Nanobody substitutions against a Nitrobacter acetyltransferase

The target is an acetyltransferase from an unclassified Nitrobacter, possibly one domain of it: MKRRTGRQRDVAKIPPEHDGCQHNPVTIRQAKDGDLEDIIKLVEDVVAETYGHLFEEIPPVPIDRPWIRCWVAETEGQIVGIGLAIRDWITDMWVRPQFRSIGVGTALLDRLEAQVVKNRYATARLRVVSNNKAAFRFYLRHGWRASTRCPHESWDFEMINMVKDFNMSGSI

The starting binder is this nanobody, numbered sequentially along its chain: EVQLVESGGGLVQAGGSLGLSCSASGLTFSDYAMGWYRQAPGKQREFVARILWNGNTKYADTVKGRFTISRDNAKNTVYLQMNSLKPEDTAVYYCSSSPFPNPGYWGQGTLVTVSS

Backbone model:
């Protein structure tokens, strides 16, 4: 099967071995107070890169969201991805483009799904912009299924609601 | 903890005016785009107007020139001034708020009835 999206490899002329293309270990950890500016900047950058074309002005990153509770993906001292789950929702998953398709999204998603189970929910929920085919296919590959489509509450684009059920072996 | 509460709905004659307001609590209001949607009986909810954190507005074509959205960040309130009302404006009006892309917040709605 041929790779179709170029988002994770926009720099085709950069040689992998010289630019550190060897897979550096990615650490998944909880955020700490010193991370907050870097987290907000990452979200700003990734939203602009991924969805900037949908907006006349890109929405500000809300400062009252509990960013301190997110999981961060870190490599070589840099935060390259983040994920946030609140109750049964995965509310945010943002990965810098150059770190996509090397397992960062999968590692974050595994932690977020585990967090939802730890929060005592048997079903996790998220939504994705309908035109973001790469994200939609990513979630499908990880066992998520589409449930409903609905217009976004504030913007002129459509969202796909997705769910994933977990086996709650001896847990409620 | 987040609540959006609409008020100002009621019965009004065609050609008349009515002002709606929506009070928000439990969020940092100035960071949010605020909007109004409406739902007539038997129809899907439809966009009416929205106002961004920076004051920029957008309107549905069906209300352009007749409706004005505004916000007062000091009062955590968004307003919808409705002029030149028509019977087809009859609907339950909902206040909305959402940061992209997360699920947003909705009020319980306020009924506007426009009689001919």
């Amino acid at each position: 099967m041929k790779r179709r999206t170029g988002r994770q490899r926009d720099v085709a002329k950069i040689p992998p071995e010289h630019d550190g293309c060897q897979h550096n270990p990615v650490t998944i950890r909880q955020a700490k107070d010193g991370d907050l500016e870097d987290i907000i900047k990452l979200v700003e950058d990734v939203v602009a890169e991924t969805y900037g074309h949908l907006f006349e002005e890109i929405p500000p990153v809300p400062i009252d969201r509990p960013w301190i509770r997110c999981w961060v993906a870190e490599t070589e001292g840099q935060i390259v991805g983040i994920g946030l789950a609140i109750r049964d929702w995965i509310t945010d998953m943002w990965v810098r483009p150059q770190f996509r398709s090397i397992g960062v999204g999968t590692a974050l998603l595994d932690r977020l799904e585990a967090q939802v189970v730890k929060n005592r929910y048997a079903t996790a929920r998220l939504r994705v912009v309908s035109n973001n085919k790469a994200a939609f296919r990513f979630y499908l590959r990880h066992g998520w299924r589409a449930s409903t489509r609905c217009p976004h509450e504030s913007w002129d684009f459509e969202m796909i609601n997705m769910v994933k059920d977990f086996n709650m072996s001896g847990s409620i | 903890e987040v609540q959006l509460v609409e008020s100002g709905g009621g019965l009004v004659q065609a050609g008349g005016s009515l002002g709606l307001s929506c009070s928000a609590s439990g969020l940092t209001f100035s960071d949010y785009a605020m909007g109004w949607y409406r739902q007539a009986p038997g129809k899907q909810r439809e966009f009416v107007a929205r106002i961004l954190w920076n004051g920029n507005t957008k309107y549905a074509d069906t209300v352009k020139g007749r409706f004005t959205i505004s916000r007062d960040n000091a009062k955590n309130t968004v307003y919808l001034q409705m002029n030149s009302l028509k019977p087809e404006d009859t609907a339950v009006y909902y206040c909305s708020s959402s940061p992209f892309p997360n699920p947003g917040y909705w009020g319980q709605g306020t009924l506007v009835t426009v009689s001919s």

All structures and effects on binding described here come from computational prediction, not from laboratory measurement.

1. Is it correct to say that the S98Q mutant outperforms the starting design, the initial reference, in predicted binding? Incorrect; performance is on par. The substitution lengthens a polar side chain in the binder's CDR3. Neither version has a reliably modelled position on the target, so there are no contacts to compare, and Ser98 stays.

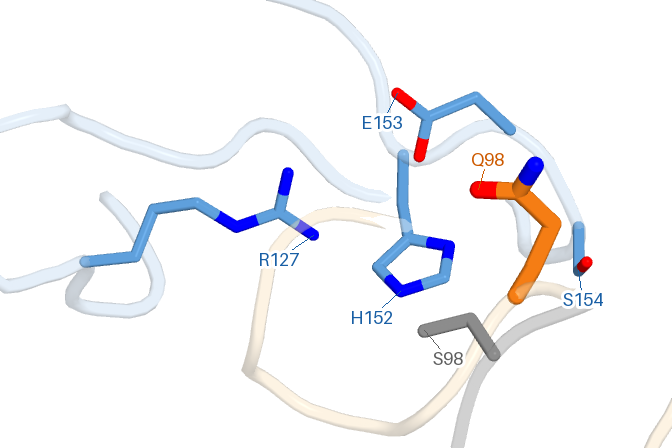
S98Q is shown near target Arg127, His152, Glu153 and Ser154, with the old side chain gray, the new one orange and target residues blue. Dashes in these pictures mark polar contacts in a single prediction; the description keeps to bonds found in a majority of the models.

2. Would P103R impair recognition of the target? No; predicted recognition stays steady. A flexible, positively charged arginine replaces a rigid CDR3 proline, but the binder's placement remains uncertain, and the reference is unchanged.

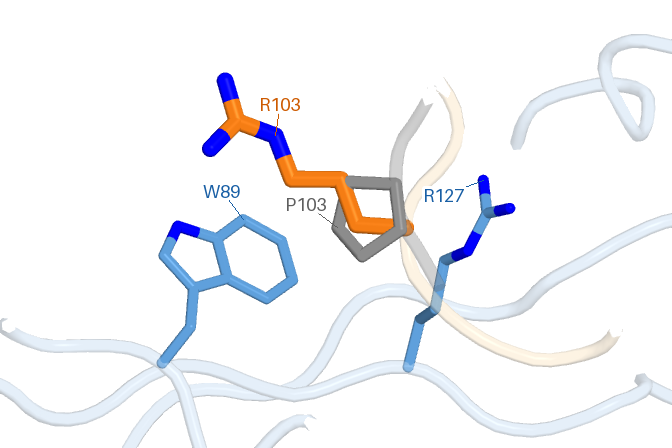
P103R is shown with target Trp89 and Arg127.

3. Does A33I + P103L improve binding to the target? No, the pair is predicted to be roughly neutral. Adding hydrophobic bulk in both CDR1 and CDR3 still yields no dependable binding arrangement. Neither substitution is kept.

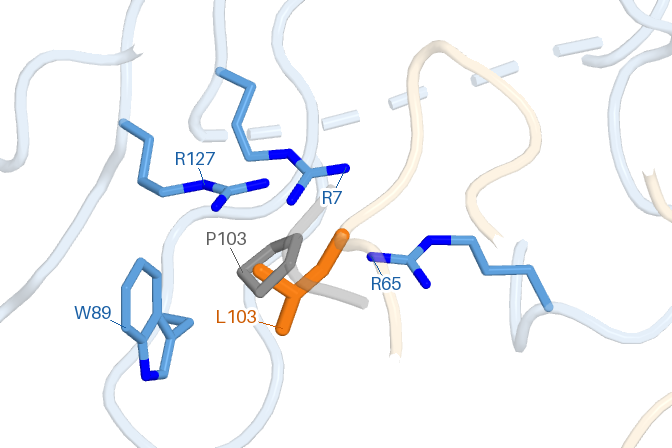
P103L is shown with target Arg7, Arg65, Trp89 and Arg127.

4. Does the T28Y + F100Y mutant outperform the reference? No; it is predicted to underperform. It puts a large aromatic ring in CDR1 and adds a hydroxyl to a ring in CDR3. With neither design placed reliably, contacts cannot explain the decline or assign it to one substitution. Both are dropped.

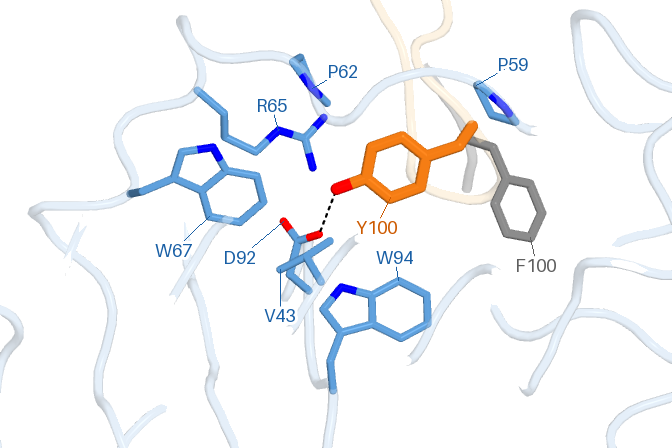
F100Y is shown with target Val43, Pro59, Pro62, Arg65, Trp67, Asp92 and Trp94.

5. Is it true that P99S would impair recognition? Not true; recognition is predicted to improve. The binder now takes up a defined position, with Ser99 in CDR3 resting against target Pro62 and hydrogen bonding to target Arg65. Serine offers a hydroxyl and a backbone NH, both absent from proline, and its greater flexibility may help the loop fit. This mutant becomes the reference.

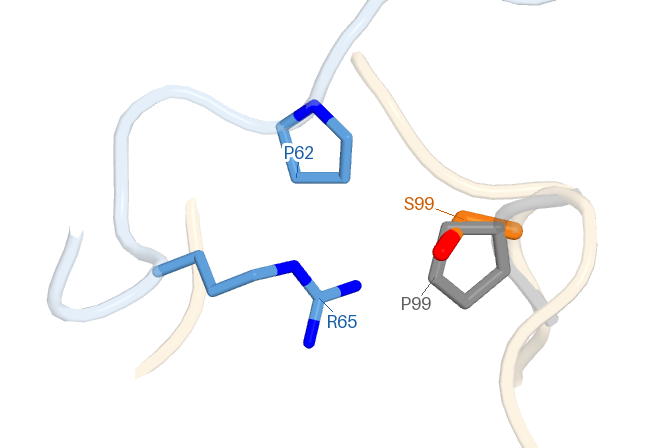
P99S is shown with target Pro62 and Arg65.

6. Does T28Y + P101W improve binding? No, the computed effect is roughly neutral. In CDR1, Tyr28 keeps threonine's contact with target Ile63 and backbone hydrogen bond to target Asp64, and also leans against Asp64. In CDR3, Trp101 still meets target Trp94 and reaches Val47, Val61 and Pro62, while its backbone hydrogen bond switches from target Arg127 to Arg7. However, binder Ser99, Phe100 and Asn102 lose their packing against target Pro62, Trp155 and Arg65, respectively. Gains and losses appear to cancel, and the reference stands.

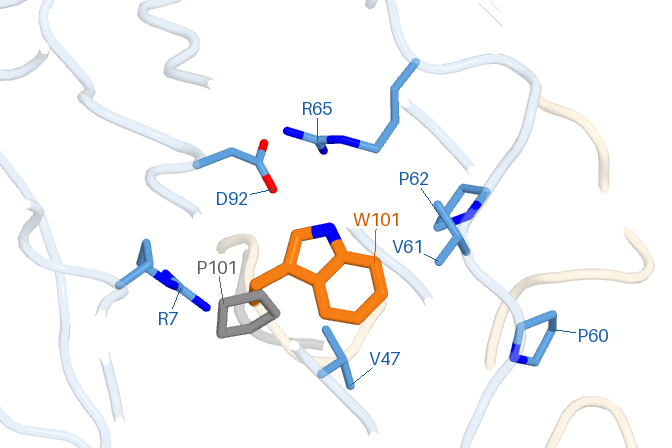
P101W is shown with target Arg7, Val47, Pro60, Val61, Pro62, Arg65 and Asp92.

7. Is it correct that G26R outperforms the reference? Incorrect; predicted performance is on par. Arginine might be expected to pair with target Asp64, but like glycine it only grazes that residue. This CDR1 position seems too peripheral for the charge to help, and Gly26 remains.

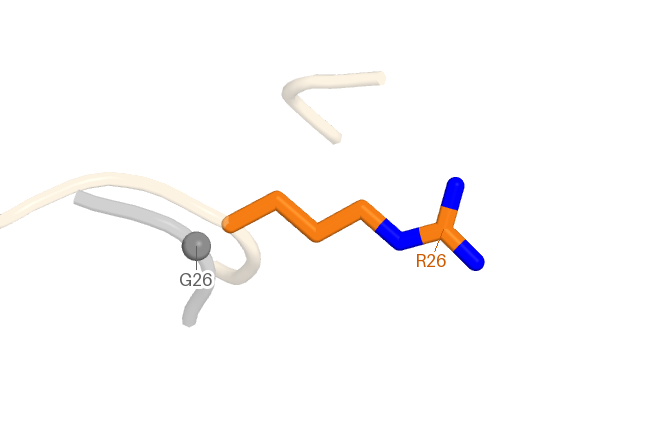
G26R is shown with no target residue close enough to be drawn.

8. Would G26T + L52T impair recognition? Yes, predicted recognition is impaired. Thr26 merely brushes target Asp64, as glycine does. In CDR2, Leu52 lies against target Trp155, whereas the shorter, more polar Thr52 finds no lasting partner. Binder Thr28 gains a hydrogen bond to target Asp64, yet the mutant still falls behind and is discarded. Lost hydrophobic packing is a plausible cause, though neither substitution is tested alone.

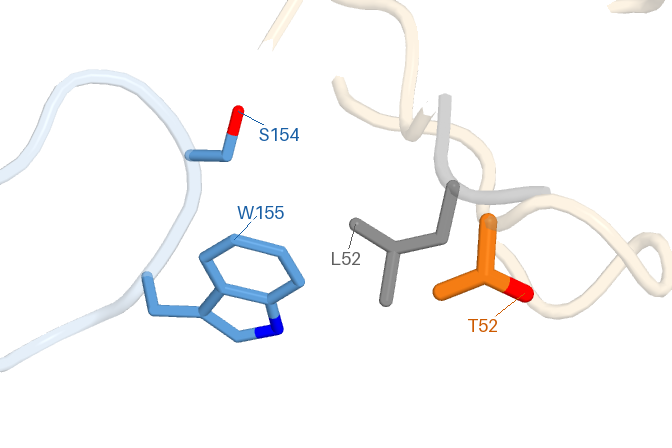
L52T is shown with target Ser154 and Trp155.

9. Does P103F improve binding? No, it makes predicted binding worse. Pro103 in CDR3 sits against target Trp89, and with phenylalanine there the binder can no longer be placed with confidence. Proline's compact ring may suit the tryptophan surface while also holding the loop's shape. Pro103 is retained.

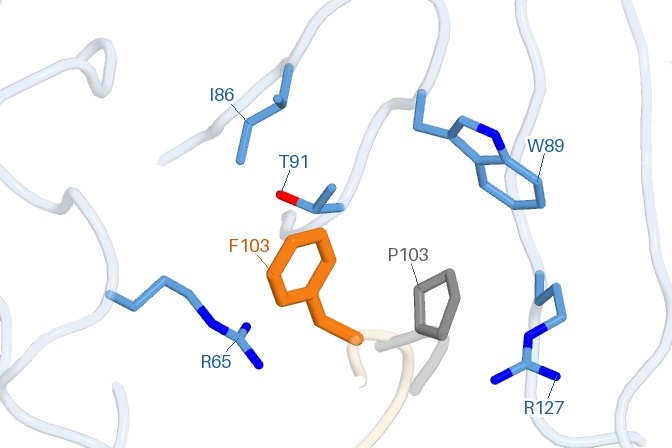
P103F is shown with target Arg65, Ile86, Trp89, Thr91 and Arg127.

10. Does the S98L mutant outperform the reference? No; it underperforms by a wide margin in the prediction. Ser98 in CDR3 hydrogen bonds to target Ser154. Leucine is larger and has no hydroxyl to make that bond, and the modelled arrangement becomes unreliable. The site appears to suit a small polar residue, so Ser98 stays.

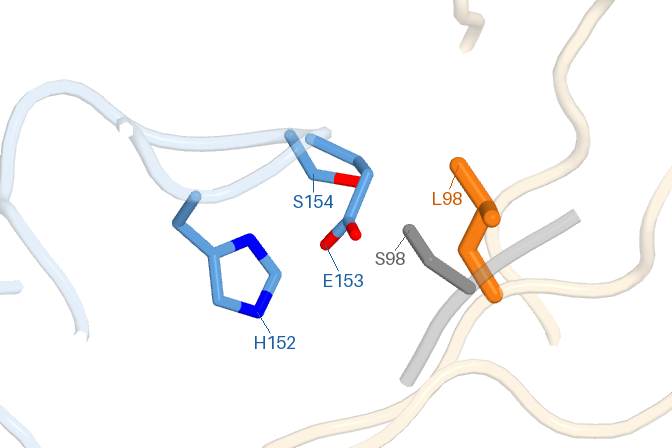
S98L is shown with target His152, Glu153 and Ser154.

11. Is it true that W53R would impair recognition? True, recognition is predicted to suffer. Trp53 in CDR2 spreads across target Glu57, Ile58, Pro59, Pro60 and Trp155, while the arginine mutant has no clear placement. Despite the nearby glutamate, a long charged chain is probably a poor substitute for a ring on this largely nonpolar patch. The reference is unchanged.

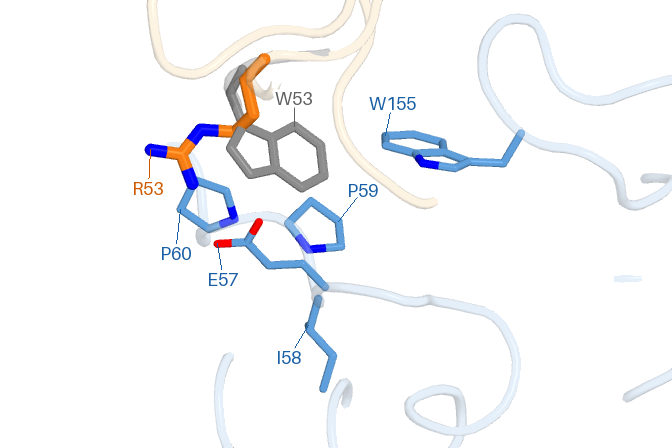
W53R is shown with target Glu57, Ile58, Pro59, Pro60 and Trp155.

12. Does M34Y + W53H improve binding? Yes, the predicted gain is large. Position 34 in CDR1 has no consistent target contact as either methionine or tyrosine. His53 covers less than tryptophan, keeping only target Pro59 and Pro60, but binder Leu52 now meets target Ser154 and binder Asn54 meets target Glu57. Binder Asp31 also comes close to the like-charged target Asp64. The smaller ring may let CDR2 settle more snugly, and Tyr34 may support the loops from within, but their contributions cannot be separated. Both pass into the new reference.

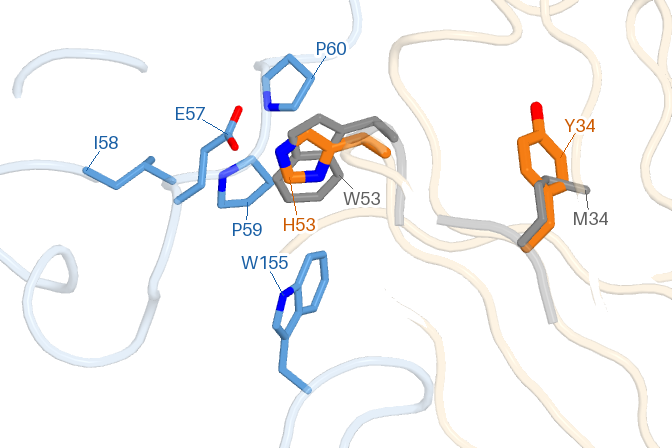
W53H and M34Y are shown with target Glu57, Ile58, Pro59, Pro60 and Trp155.

13. Is it correct that D31N outperforms the reference? Incorrect; the two are computed to be on par. Asn31 in CDR1 preserves aspartate's contact with target Pro62 and its hydrogen bond to the backbone of target Ile63. It also removes the negative charge near target Asp64 and touches target Pro60, while binder Thr28 gains a hydrogen bond to Asp64. The repulsion may cost little to begin with, and Asp31 stays.

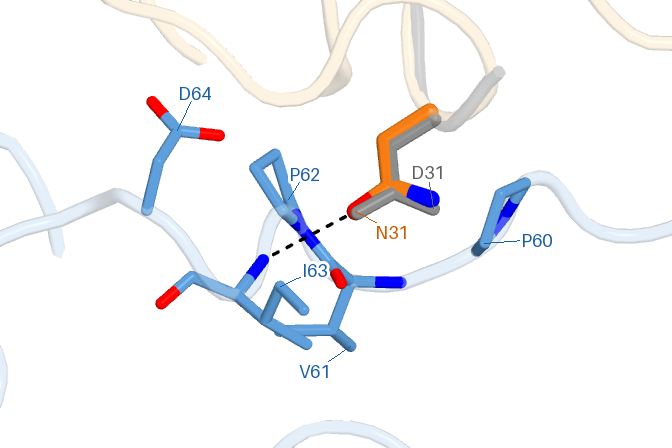
D31N is shown with target Pro60, Val61, Pro62, Ile63 and Asp64.

14. Would L52F + P103A impair recognition? Yes, predicted recognition is severely impaired. In the reference, Leu52 in CDR2 fits against target Ser154 and Trp155, and Pro103 in CDR3 against target Trp89 and Arg127. The mutant has no trustworthy position on the target. Phenylalanine could crowd the first site, and alanine could underfill the second or loosen the loop. Either or both may be responsible, and neither is kept.

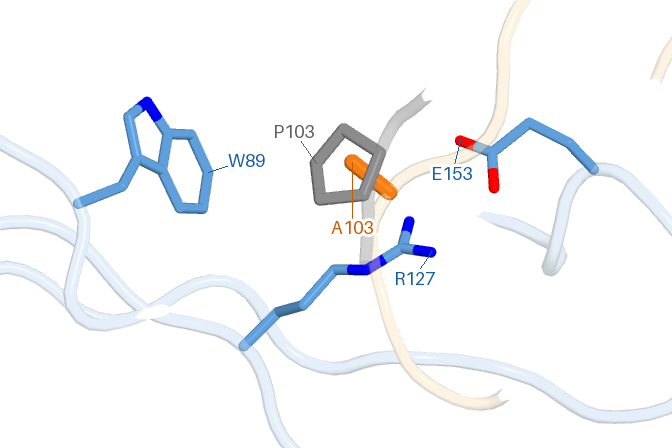
P103A is shown with target Trp89, Arg127 and Glu153.

15. Does L52V + S98L improve binding? No, it makes predicted binding far worse. Val52 leaves target Ser154 and Trp155 and only skims target Glu57, while Leu98 lies against Ser154 and Trp155 without serine's hydrogen bond. The interface rearranges: binder Tyr37 bonds to the backbone of target Ser154, and target Trp155 gains packing from binder Arg50 and a hydrogen bond from the backbone of binder Ser99. Meanwhile, binder Asp31 loses its hold on target Pro62 and Ile63 and moves away from Asp64. S98L alone is strongly unfavorable against an earlier reference, so it could account for much of the decline. Both substitutions are dropped.

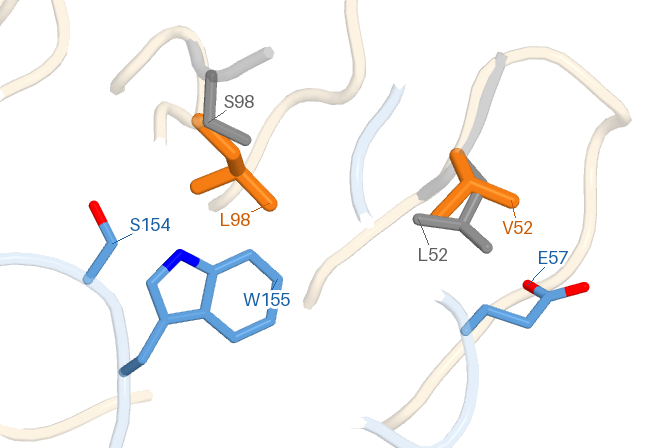
S98L and L52V are shown with target Glu57, Ser154 and Trp155, with the old binder laid onto the new pose.

16. Does the N102P mutant outperform the reference? Yes, it is predicted to do so. Pro102 in CDR3 keeps asparagine's packing against target Arg65 and Thr91 and its backbone hydrogen bond to target Arg127, but gives up a hydrogen bond to the Thr91 backbone. The contacts alone do not explain the gain. A run of prolines from 101 to 103 may hold the loop in its bound shape, reducing the cost of ordering it. This mutant becomes the reference.

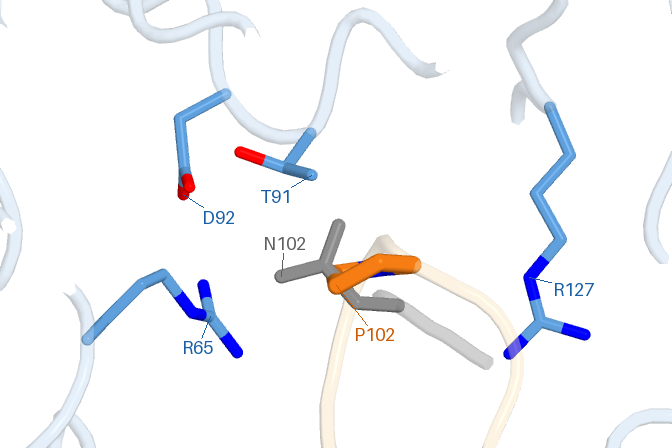
N102P is shown with target Arg65, Thr91, Asp92 and Arg127.

17. Is it true that H53Y would impair recognition? True, and the predicted loss is large. Tyr53 in CDR2 keeps histidine's contacts with target Pro59 and Pro60, extends to target Glu57 and Trp155, and hydrogen bonds to the backbone of Glu57 and Ile58. Binder Asp31 also no longer lies near target Asp64. These apparently helpful changes do not account for the result. A ring larger than histidine's may seat the binder less well overall, which would also fit the earlier result with tryptophan. His53 stays.

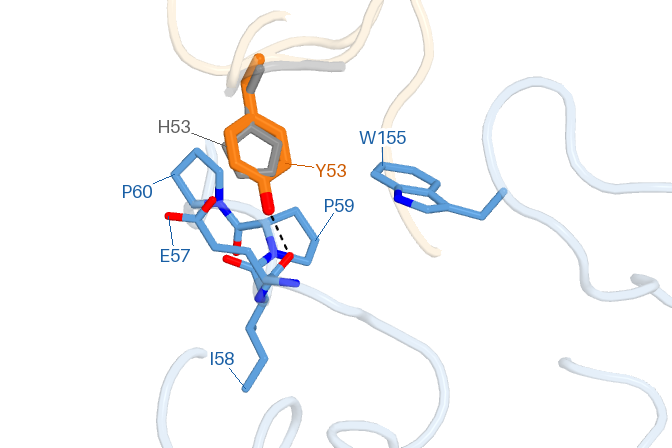
H53Y is shown with target Glu57, Ile58, Pro59, Pro60 and Trp155.

18. Does S98M improve binding? No, predicted binding becomes much worse. Methionine cannot reproduce the hydrogen bond from Ser98 in CDR3 to target Ser154, and the binder's placement turns uncertain. Together with the leucine result, this suggests that larger nonpolar side chains fit poorly here. The neutral glutamine result says little, since it comes from a design with no defined interface. Ser98 is kept.

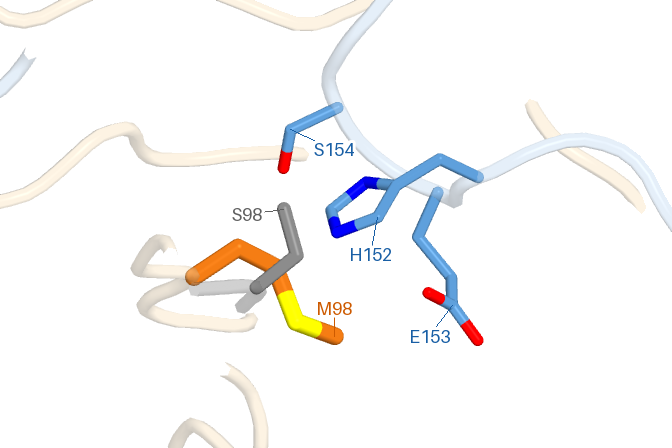
S98M is shown with target His152, Glu153 and Ser154.

The best design overall carries M34Y + W53H + P99S + N102P. It is predicted to bind far better than the starting design, with moderate confidence in the modelled interface.

Its sequence is: EVQLVESGGGLVQAGGSLGLSCSASGLTFSDYAYGWYRQAPGKQREFVARILHNGNTKYADTVKGRFTISRDNAKNTVYLQMNSLKPEDTAVYYCSSSSFPPPGYWGQGTLVTVSS

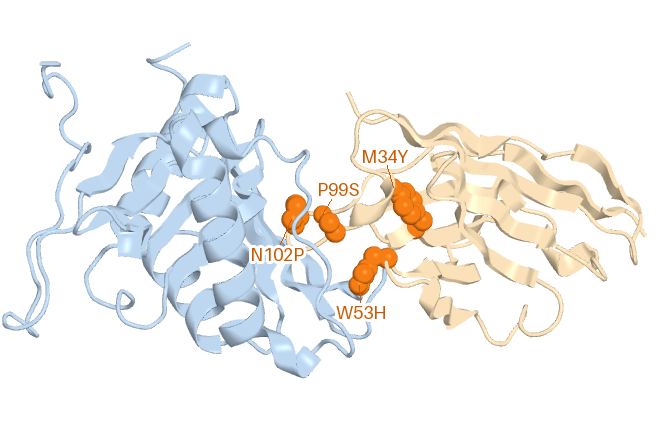
The whole final complex is shown with the target pale blue, the binder pale orange and the side chains that differ from the start as orange spheres.

Against this target, the predictions favor a CDR3 with small polar residues followed by a hydrophobic, rigid stretch. Ser98 bonds to target Ser154, and Ser99 to target Arg65 and, through its own backbone, His152. Phe100 nestles among target Tyr51, Trp94, Val129, Phe157 and Met159. Prolines 101 to 103 line target Trp94, Arg65, Thr91 and Trp89, with backbone hydrogen bonds from the first two to target Arg127.

In CDR2, they favor a medium-sized aliphatic Leu52 against target Ser154 and Trp155, and a compact His53 ring against target Pro59 and Pro60, adopted together with Tyr34. Polar contacts surround these, though no substitution tests them: binder Asn54 with target Glu57, binder Lys58 in a salt bridge with target Asp156, and binder Tyr37 and Arg50 with the target backbone at Glu153 and Ser154. In CDR1, Thr28, Asp31 and Tyr32 engage target Pro60 and Pro62 through Asp64, and position 31 accepts either aspartate or asparagine.

The predictions argue against leucine or methionine at 98, proline at 99, arginine or tyrosine at 53 and phenylalanine at 103. Replacing Leu52 also looks risky, although it is only tried alongside other substitutions. Above all, they favor side chains that preserve the fit of the whole interface over those that merely add contacts at one position.